User: The target is the ATP synthase epsilon chain from Planctomycetota: MAQSTYNLDVITPEKIVYSKEVTALVAHGTSGHLGVLAHHTPLVTSLEPGPFKITEPGEKVVTMTLGGGFMEVRGNKVVVLADSVEEQ

The starting nanobody, numbered sequentially along its chain: EVQLVESGGGLVQPGGSLRLSCAASGSIDNVVATAWYRQAPGKGRELVAGIFSAGYKAYADSVKGRFTISRDNAKNTLYLQMNSLRPEDTAVYYCAFILESPDGHHLEMYWGQGTLVTVSS

This is the structural model for those sequences.
């Protein structure tokens, strides 16, 4: 059974802090929690400061704390422009 | 290789307007995102507005309805129209271009040196 993935890039003014294929993410948008799986419909949203949860292939979970930002989902790619990132 | 030059900052009274420009030199292909950040004295850098690859735009809540981001692809220039300016908008404003390498394996980030906007009576 193939696991559907997409590319996730998380970018701060200082560096690109994350750049991998992932299976899911959960972020805090301005209207609440947002889950993104592979092949999600296109969207752009603001992100509130807070937890940003990533699920990698094999069900490995990575969590980081964003200082706020913007996220675009399009074409099986997700790009996050963040103010800051705090590693957990 | 890519150089960004910001302009348009200055001193303006509350309620005034400014238009910032960010001119990019070099070949601007495979743009993933373009954005304006700002940094107020004694504070961290804050994302203000962005344009993503499909032309979608996003704004920080603090500037929504007052600021407009736009891009002229023919001139490789990013703009920020700032209306109804307030003292809390005082900051150095930075533009950023984020490009994907031709092979799709890397992102490259380019930053300007910043332009100062001061909103004061």

Reply: Every structure and change in binding here comes from a computational model that assesses predicted interfaces, not from measurement.

User: What do the nanobody mutations A35F and I98W do?

Reply: They are predicted to impair binding greatly. In CDR1, A35 only grazes target L81, while I98 in CDR3 rests against target I11. With both enlarged, the model finds no reliable pose, perhaps because the rings do not fit. The starting design remains the baseline.

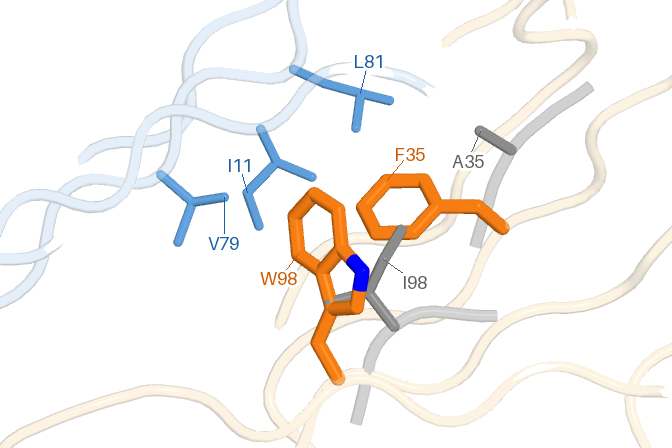
I98W and A35F near target I11, V79 and L81, with old side chains gray, new ones orange and target residues blue. Only one of the repeated predictions is pictured each time, with dashes for its possible hydrogen bonds; some don't hold up in repeat predictions, and the text doesn't count them.

User: How about A54G and Y56A in CDR2?

Reply: Predicted affinity is higher, and this candidate becomes the baseline. A54 lay against target R74, whereas glycine only brushes R74 and E72. A56 keeps the tyrosine's contact with target V44. The binder's F52 gains target M71, although its E100 loses a salt bridge to target K77. Smaller side chains may let the loop settle closer.

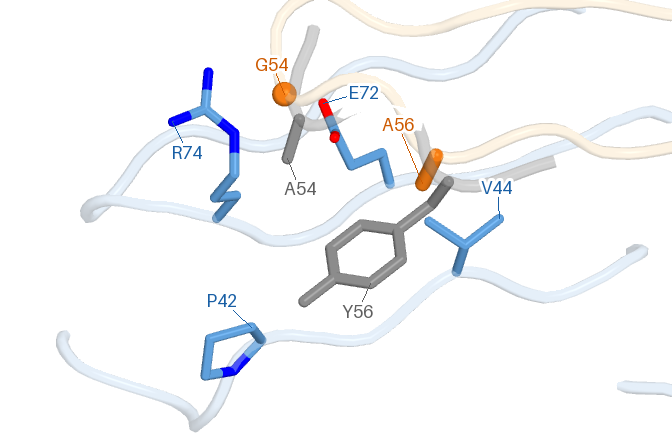
Y56A and A54G beside target P42, V44, E72 and R74.

User: And F52N with G54F?

Reply: The predicted effect is strongly negative. In the baseline, the CDR2 residue F52 covers target V44, F70, M71, E72, V79 and L81, a mostly hydrophobic patch. No dependable pose emerges for the candidate. Asparagine probably covers that patch poorly, and a ring at 54 may crowd the loop.

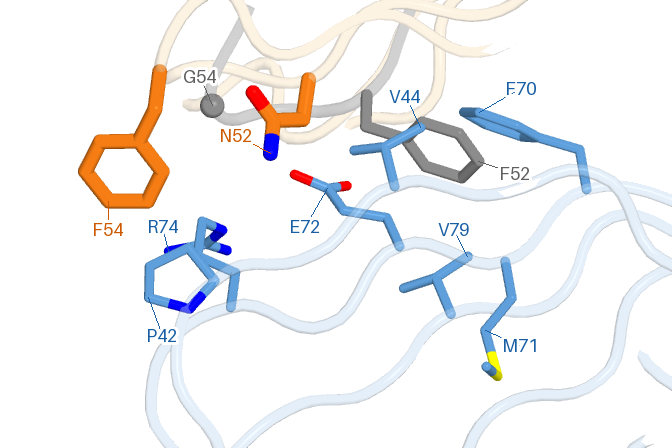
F52N and G54F with target V44, F70, E72, R74 and neighbors.

User: What happens with G50I and A58F?

Reply: This CDR2 pair is predicted to bind much worse. G50 hardly reached target F70, but isoleucine meets F70 and L81. Position 58 extends from F70 to target V44, T45 and S46. Despite further gains in CDR3, the binder's A33 and L47 both lose target L81, and L47 loses target G69. The added bulk may displace existing packing.

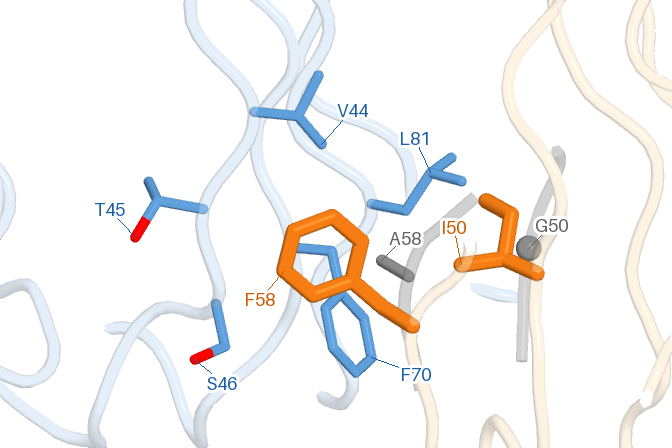
A58F and G50I with target V44, T45, S46, F70 and L81.

User: What about F52N with L107I?

Reply: Predicted affinity is far lower, with no trustworthy pose. L107 in CDR3 touched target D9, I11 and I16. Isoleucine is a conservative replacement, so losing the broad F52 contact seems the likelier cause, though the mutations are not separated.

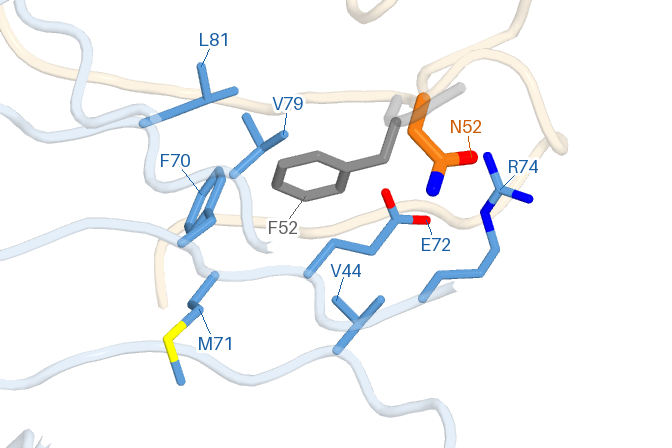
F52N laid onto the baseline pose, near target V44, F70, V79 and L81.

User: How do A58V and E100R fare?

Reply: They are predicted to improve binding, and both enter the baseline. V58 keeps alanine's contact with target F70 using a larger hydrophobic surface. In CDR3, E100 had little contact with target K77, whereas arginine forms a salt bridge with target D9, despite lying near the positive K77. The binder's G54 also gains a backbone hydrogen bond to target E72, while its L47 loses one to target D83. Either mutation could drive the gain.

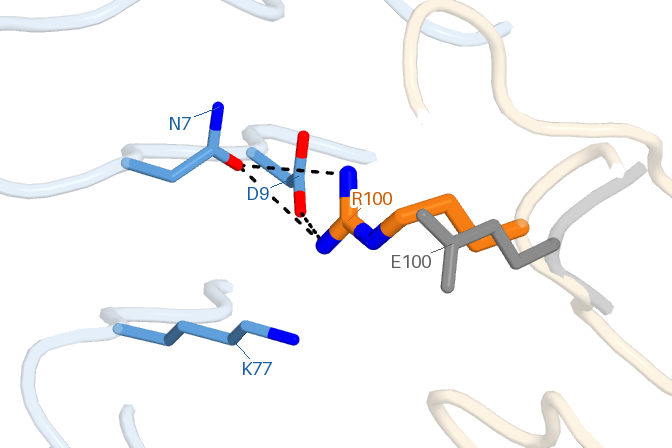
E100R with target N7, D9 and K77.

User: What about F52M and A56Y?

Reply: The candidate is predicted to bind far worse. Methionine retains target E72 and L81 but gives up V44, F70, M71 and V79. The restored Y56 touches target V44, as alanine did. Although the binder's S53 gains a backbone hydrogen bond to E72, a flexible chain seems a poor substitute for the flat ring at 52.

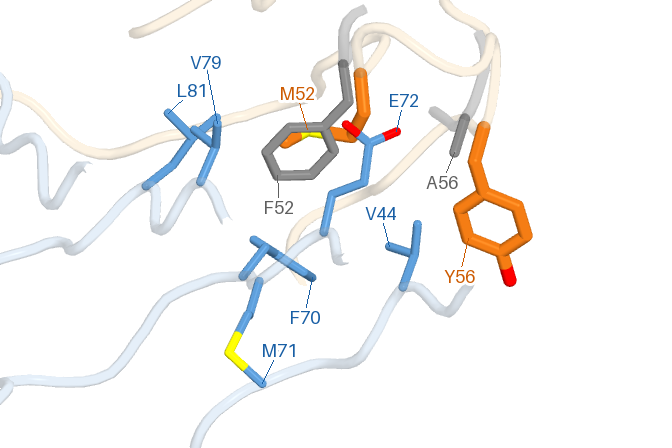
F52M and A56Y with target V44, F70, E72, L81 and neighbors.

User: And F52R with S53H?

Reply: The predicted effect is very negative, and no convincing pose is found. S53 in CDR2 only skimmed target E72 and R74. Arginine at 52 could in principle pair with E72, but would bring a charge onto the hydrophobic patch, a plausible cost.

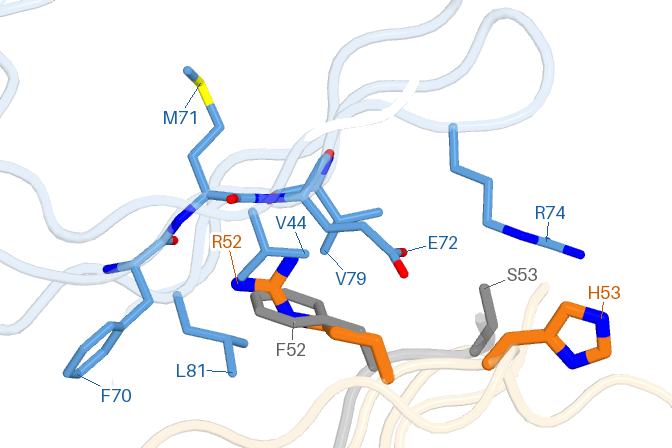
F52R and S53H laid onto the baseline pose, near target F70, E72, R74 and L81.

User: What do Y59F and L107Y do?

Reply: They are predicted to impair binding severely. In CDR2, position 59 scarcely touches target F70 with either ring. Y107 keeps leucine's contacts with target D9, I11 and I16 and adds a hydrogen bond to D9, while the binder's M109 trades I16 for target P13. These contacts do not readily explain so large a loss.

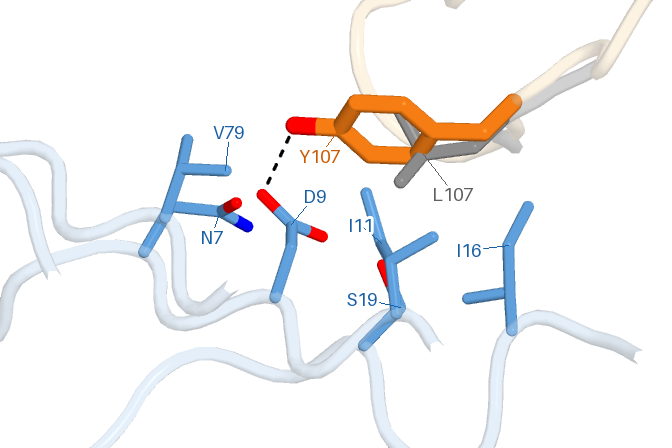
L107Y with target D9, I11, I16 and neighbors.

User: How about A33Q and M109H?

Reply: Predicted affinity is lower. Q33 in CDR1 touches target L81, as alanine did. In CDR3, M109 lay across target I11, K15 and I16, but histidine only grazes I11, T12 and I16, and the binder's L107 loses I11. Methionine's pliable, nonpolar chain probably suits those isoleucines better.

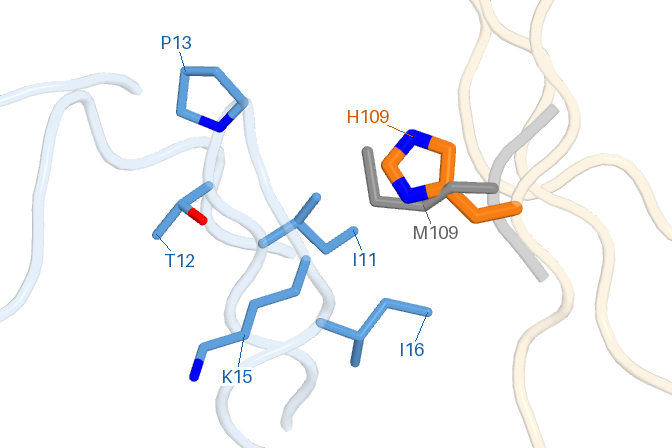
M109H with target I11, T12, P13, K15 and I16.

User: What about F52Y and G54R?

Reply: This pair is predicted to bind much worse, and the pose shifts. Y52 hydrogen-bonds to the backbone of target F70 and V79 but no longer packs against V44, F70 or M71. R54 gives up glycine's backbone bond to target E72 and sits against target R74, a like charge. Repulsion and the added hydroxyl could both contribute.

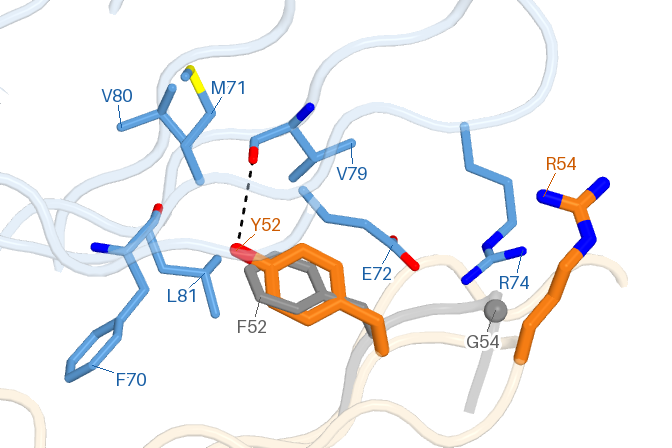
F52Y and G54R with target F70, E72, R74, V79 and neighbors.

User: And A33G with F52N?

Reply: Predicted affinity is much lower, with no credible pose. Glycine removes the methyl group that touched target L81, and asparagine removes the ring beside that same residue. Every F52N candidate so far loses its pose whatever the partner mutation, which points toward position 52.

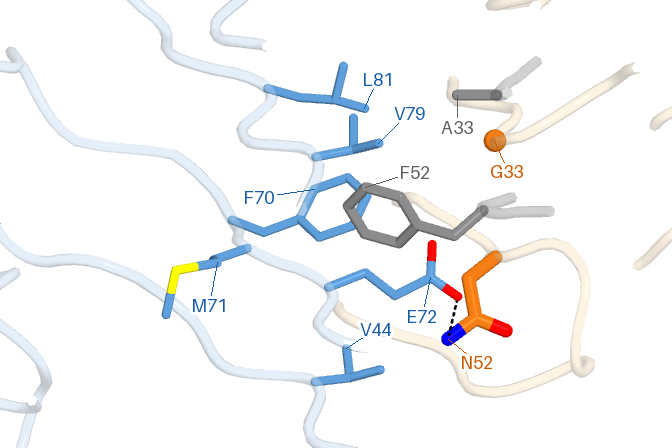
F52N and A33G with target V44, F70, V79, L81 and neighbors.

User: What happens with S53A and L107T?

Reply: The predicted effect is positive, making this the new baseline. Like serine, A53 makes only glancing contact with target E72 and R74. T107 gives up target I11, keeps D9 and I16, and hydrogen-bonds to D9. Y107 made that bond too, so any benefit may depend on making it with a compact side chain. S53A could also contribute.

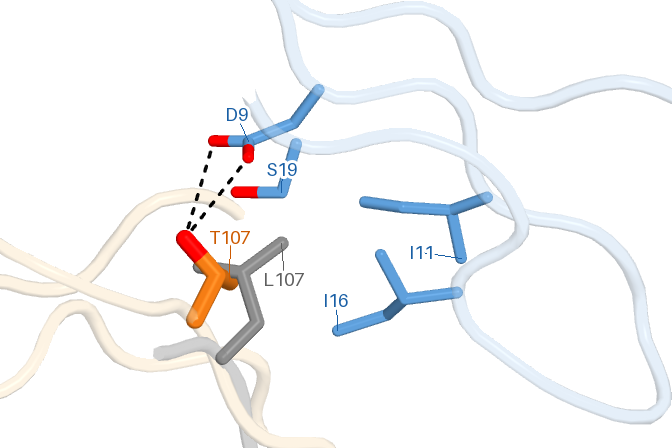
L107T with target D9, I11, I16 and S19.

User: How do A53M and T107I fare?

Reply: They are predicted to impair binding. M53 still hardly reaches target E72 and R74. I107 regains target I11 but cannot hydrogen-bond to D9, and the binder's M109 loses target K15. The extra hydrophobic contact apparently does not compensate.

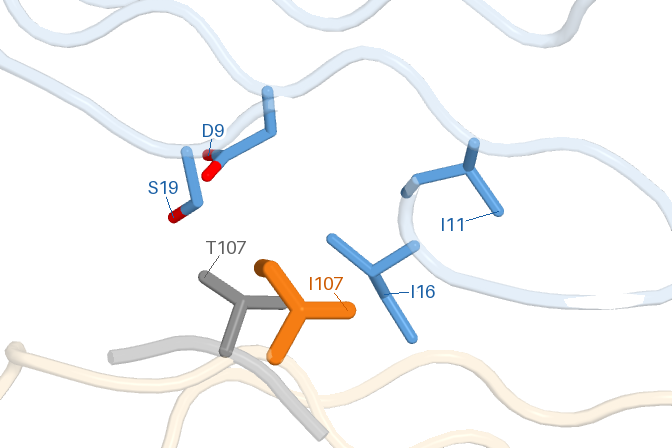
T107I with target D9, I11, I16 and S19.

User: What about V32Y and T107M?

Reply: The candidate is predicted to bind far worse. In CDR1, Y32 keeps valine's contact with target V79 and adds packing and a hydrogen bond with target K77. M107 reaches target I11 but loses the bond to D9. That loss may matter, though the contacts leave the size of the drop unexplained.

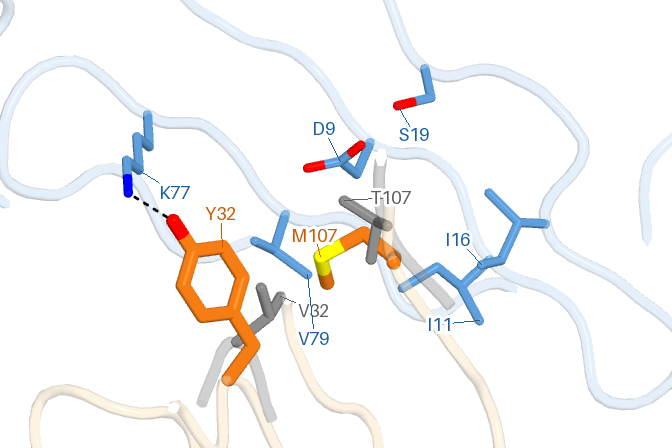
T107M and V32Y with target D9, I11, K77, V79 and neighbors.

User: And F52S with A56I?

Reply: The predicted effect is strongly negative, and the model cannot place the binder reliably. Serine is presumably too small and polar to cover the patch under F52. Isoleucine replaces an alanine touching target V44, but its own effect cannot be told apart.

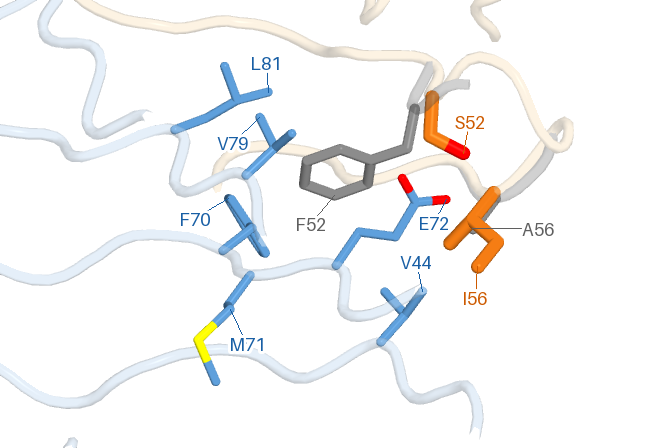
F52S and A56I laid onto the baseline pose, near target V44, F70, V79 and L81.

User: What do G54L and G55V do?

Reply: Predicted affinity is lower. G54 made a backbone hydrogen bond to target E72, which G55 lightly touched. Neither replacement holds a consistent contact with the target. Glycine allows backbone angles that other residues resist, and this CDR2 turn may need them.

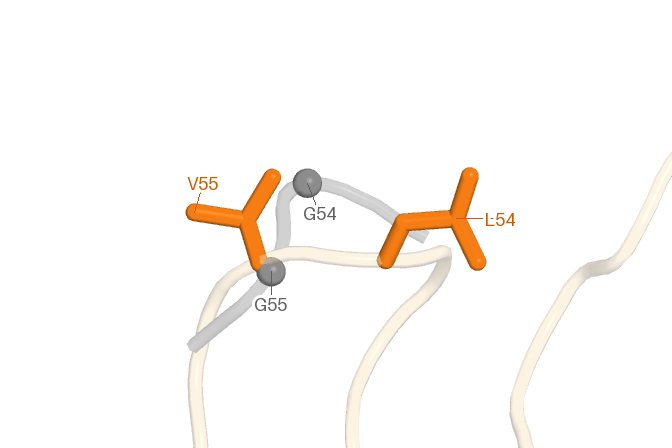
G54L and G55V, with the old binder laid onto the new pose and no target residue near enough to draw.

User: How about G54E and T107V?

Reply: They are predicted to impair binding. E54 lies against target R74 without a salt bridge and loses the backbone bond to target E72. The binder's F52 loses target M71, while its A33 gains target L81. V107 resembles threonine in shape and keeps target D9 and I16, but lacks the hydroxyl that bonds to D9. Either lost hydrogen bond could matter.

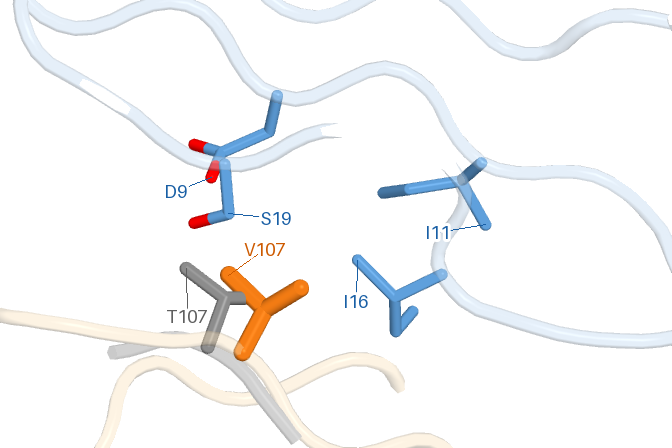
T107V with target D9, I11, I16 and S19.

User: And G54N with E108D?

Reply: This candidate is predicted to bind worse. N54 keeps the backbone bond to target E72, adds another hydrogen bond to it, and contacts target R74. In CDR3, position 108 only brushes target I16 with either acid. The contacts do not explain the decline, though losing glycine's flexibility might.

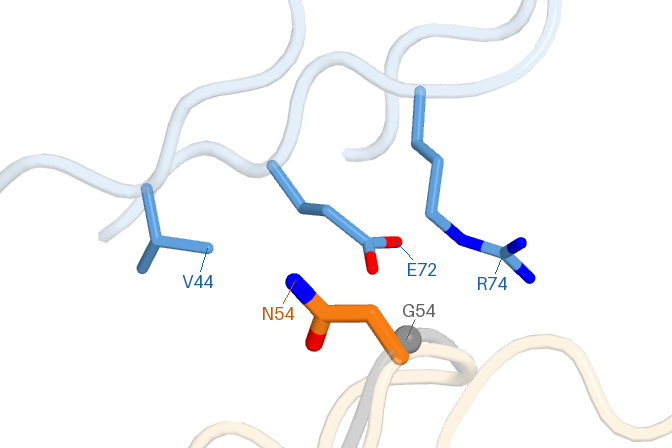
G54N with target V44, E72 and R74.

User: Which design is best overall, and what does this target want from a binder?

Reply: The best carries S53A, A54G, Y56A, A58V, E100R and L107T. It is predicted to bind far better than the start, with a confidently modelled interface: EVQLVESGGGLVQPGGSLRLSCAASGSIDNVVATAWYRQAPGKGRELVAGIFAGGAKVYADSVKGRFTISRDNAKNTLYLQMNSLRPEDTAVYYCAFILRSPDGHHTEMYWGQGTLVTVSS

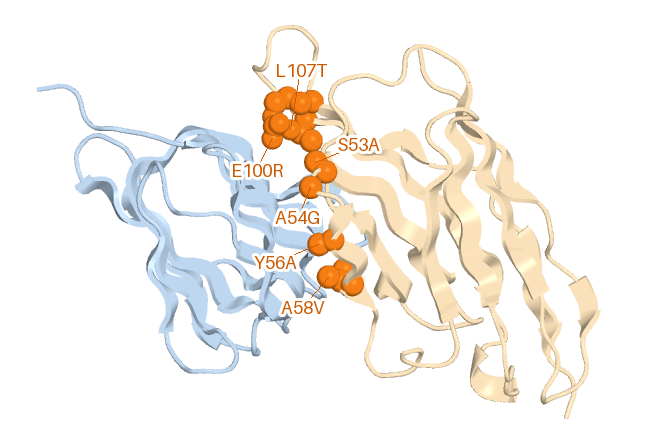
The final complex, with the target pale blue, the binder pale orange and side chains that differ from the start as orange spheres.

The predictions favor phenylalanine at binder position 52, covering the hydrophobic patch around target V44, F70, V79 and L81. Around it they favor small residues: alanine at 53 and 56, glycine at 55 and at 54, whose backbone bonds to target E72, and valine at 58 against F70.

In CDR3, they favor arginine at 100 and threonine at 107, both engaging target D9, with the hydrophobic I98 and M109 on target I11. Elsewhere in the binder, V32 rests on target V79, while the framework's L47 meets target F70 and its Y37, R45 and W111 meet target P13.

The predictions argue against replacing F52, enlarging 54, adding bulk at 35 and 98 or at 50 and 58, and putting large or purely hydrophobic residues at 107. Extra contacts alone do not ensure higher predicted affinity. Because the mutations come in pairs, these preferences for single positions remain inferences.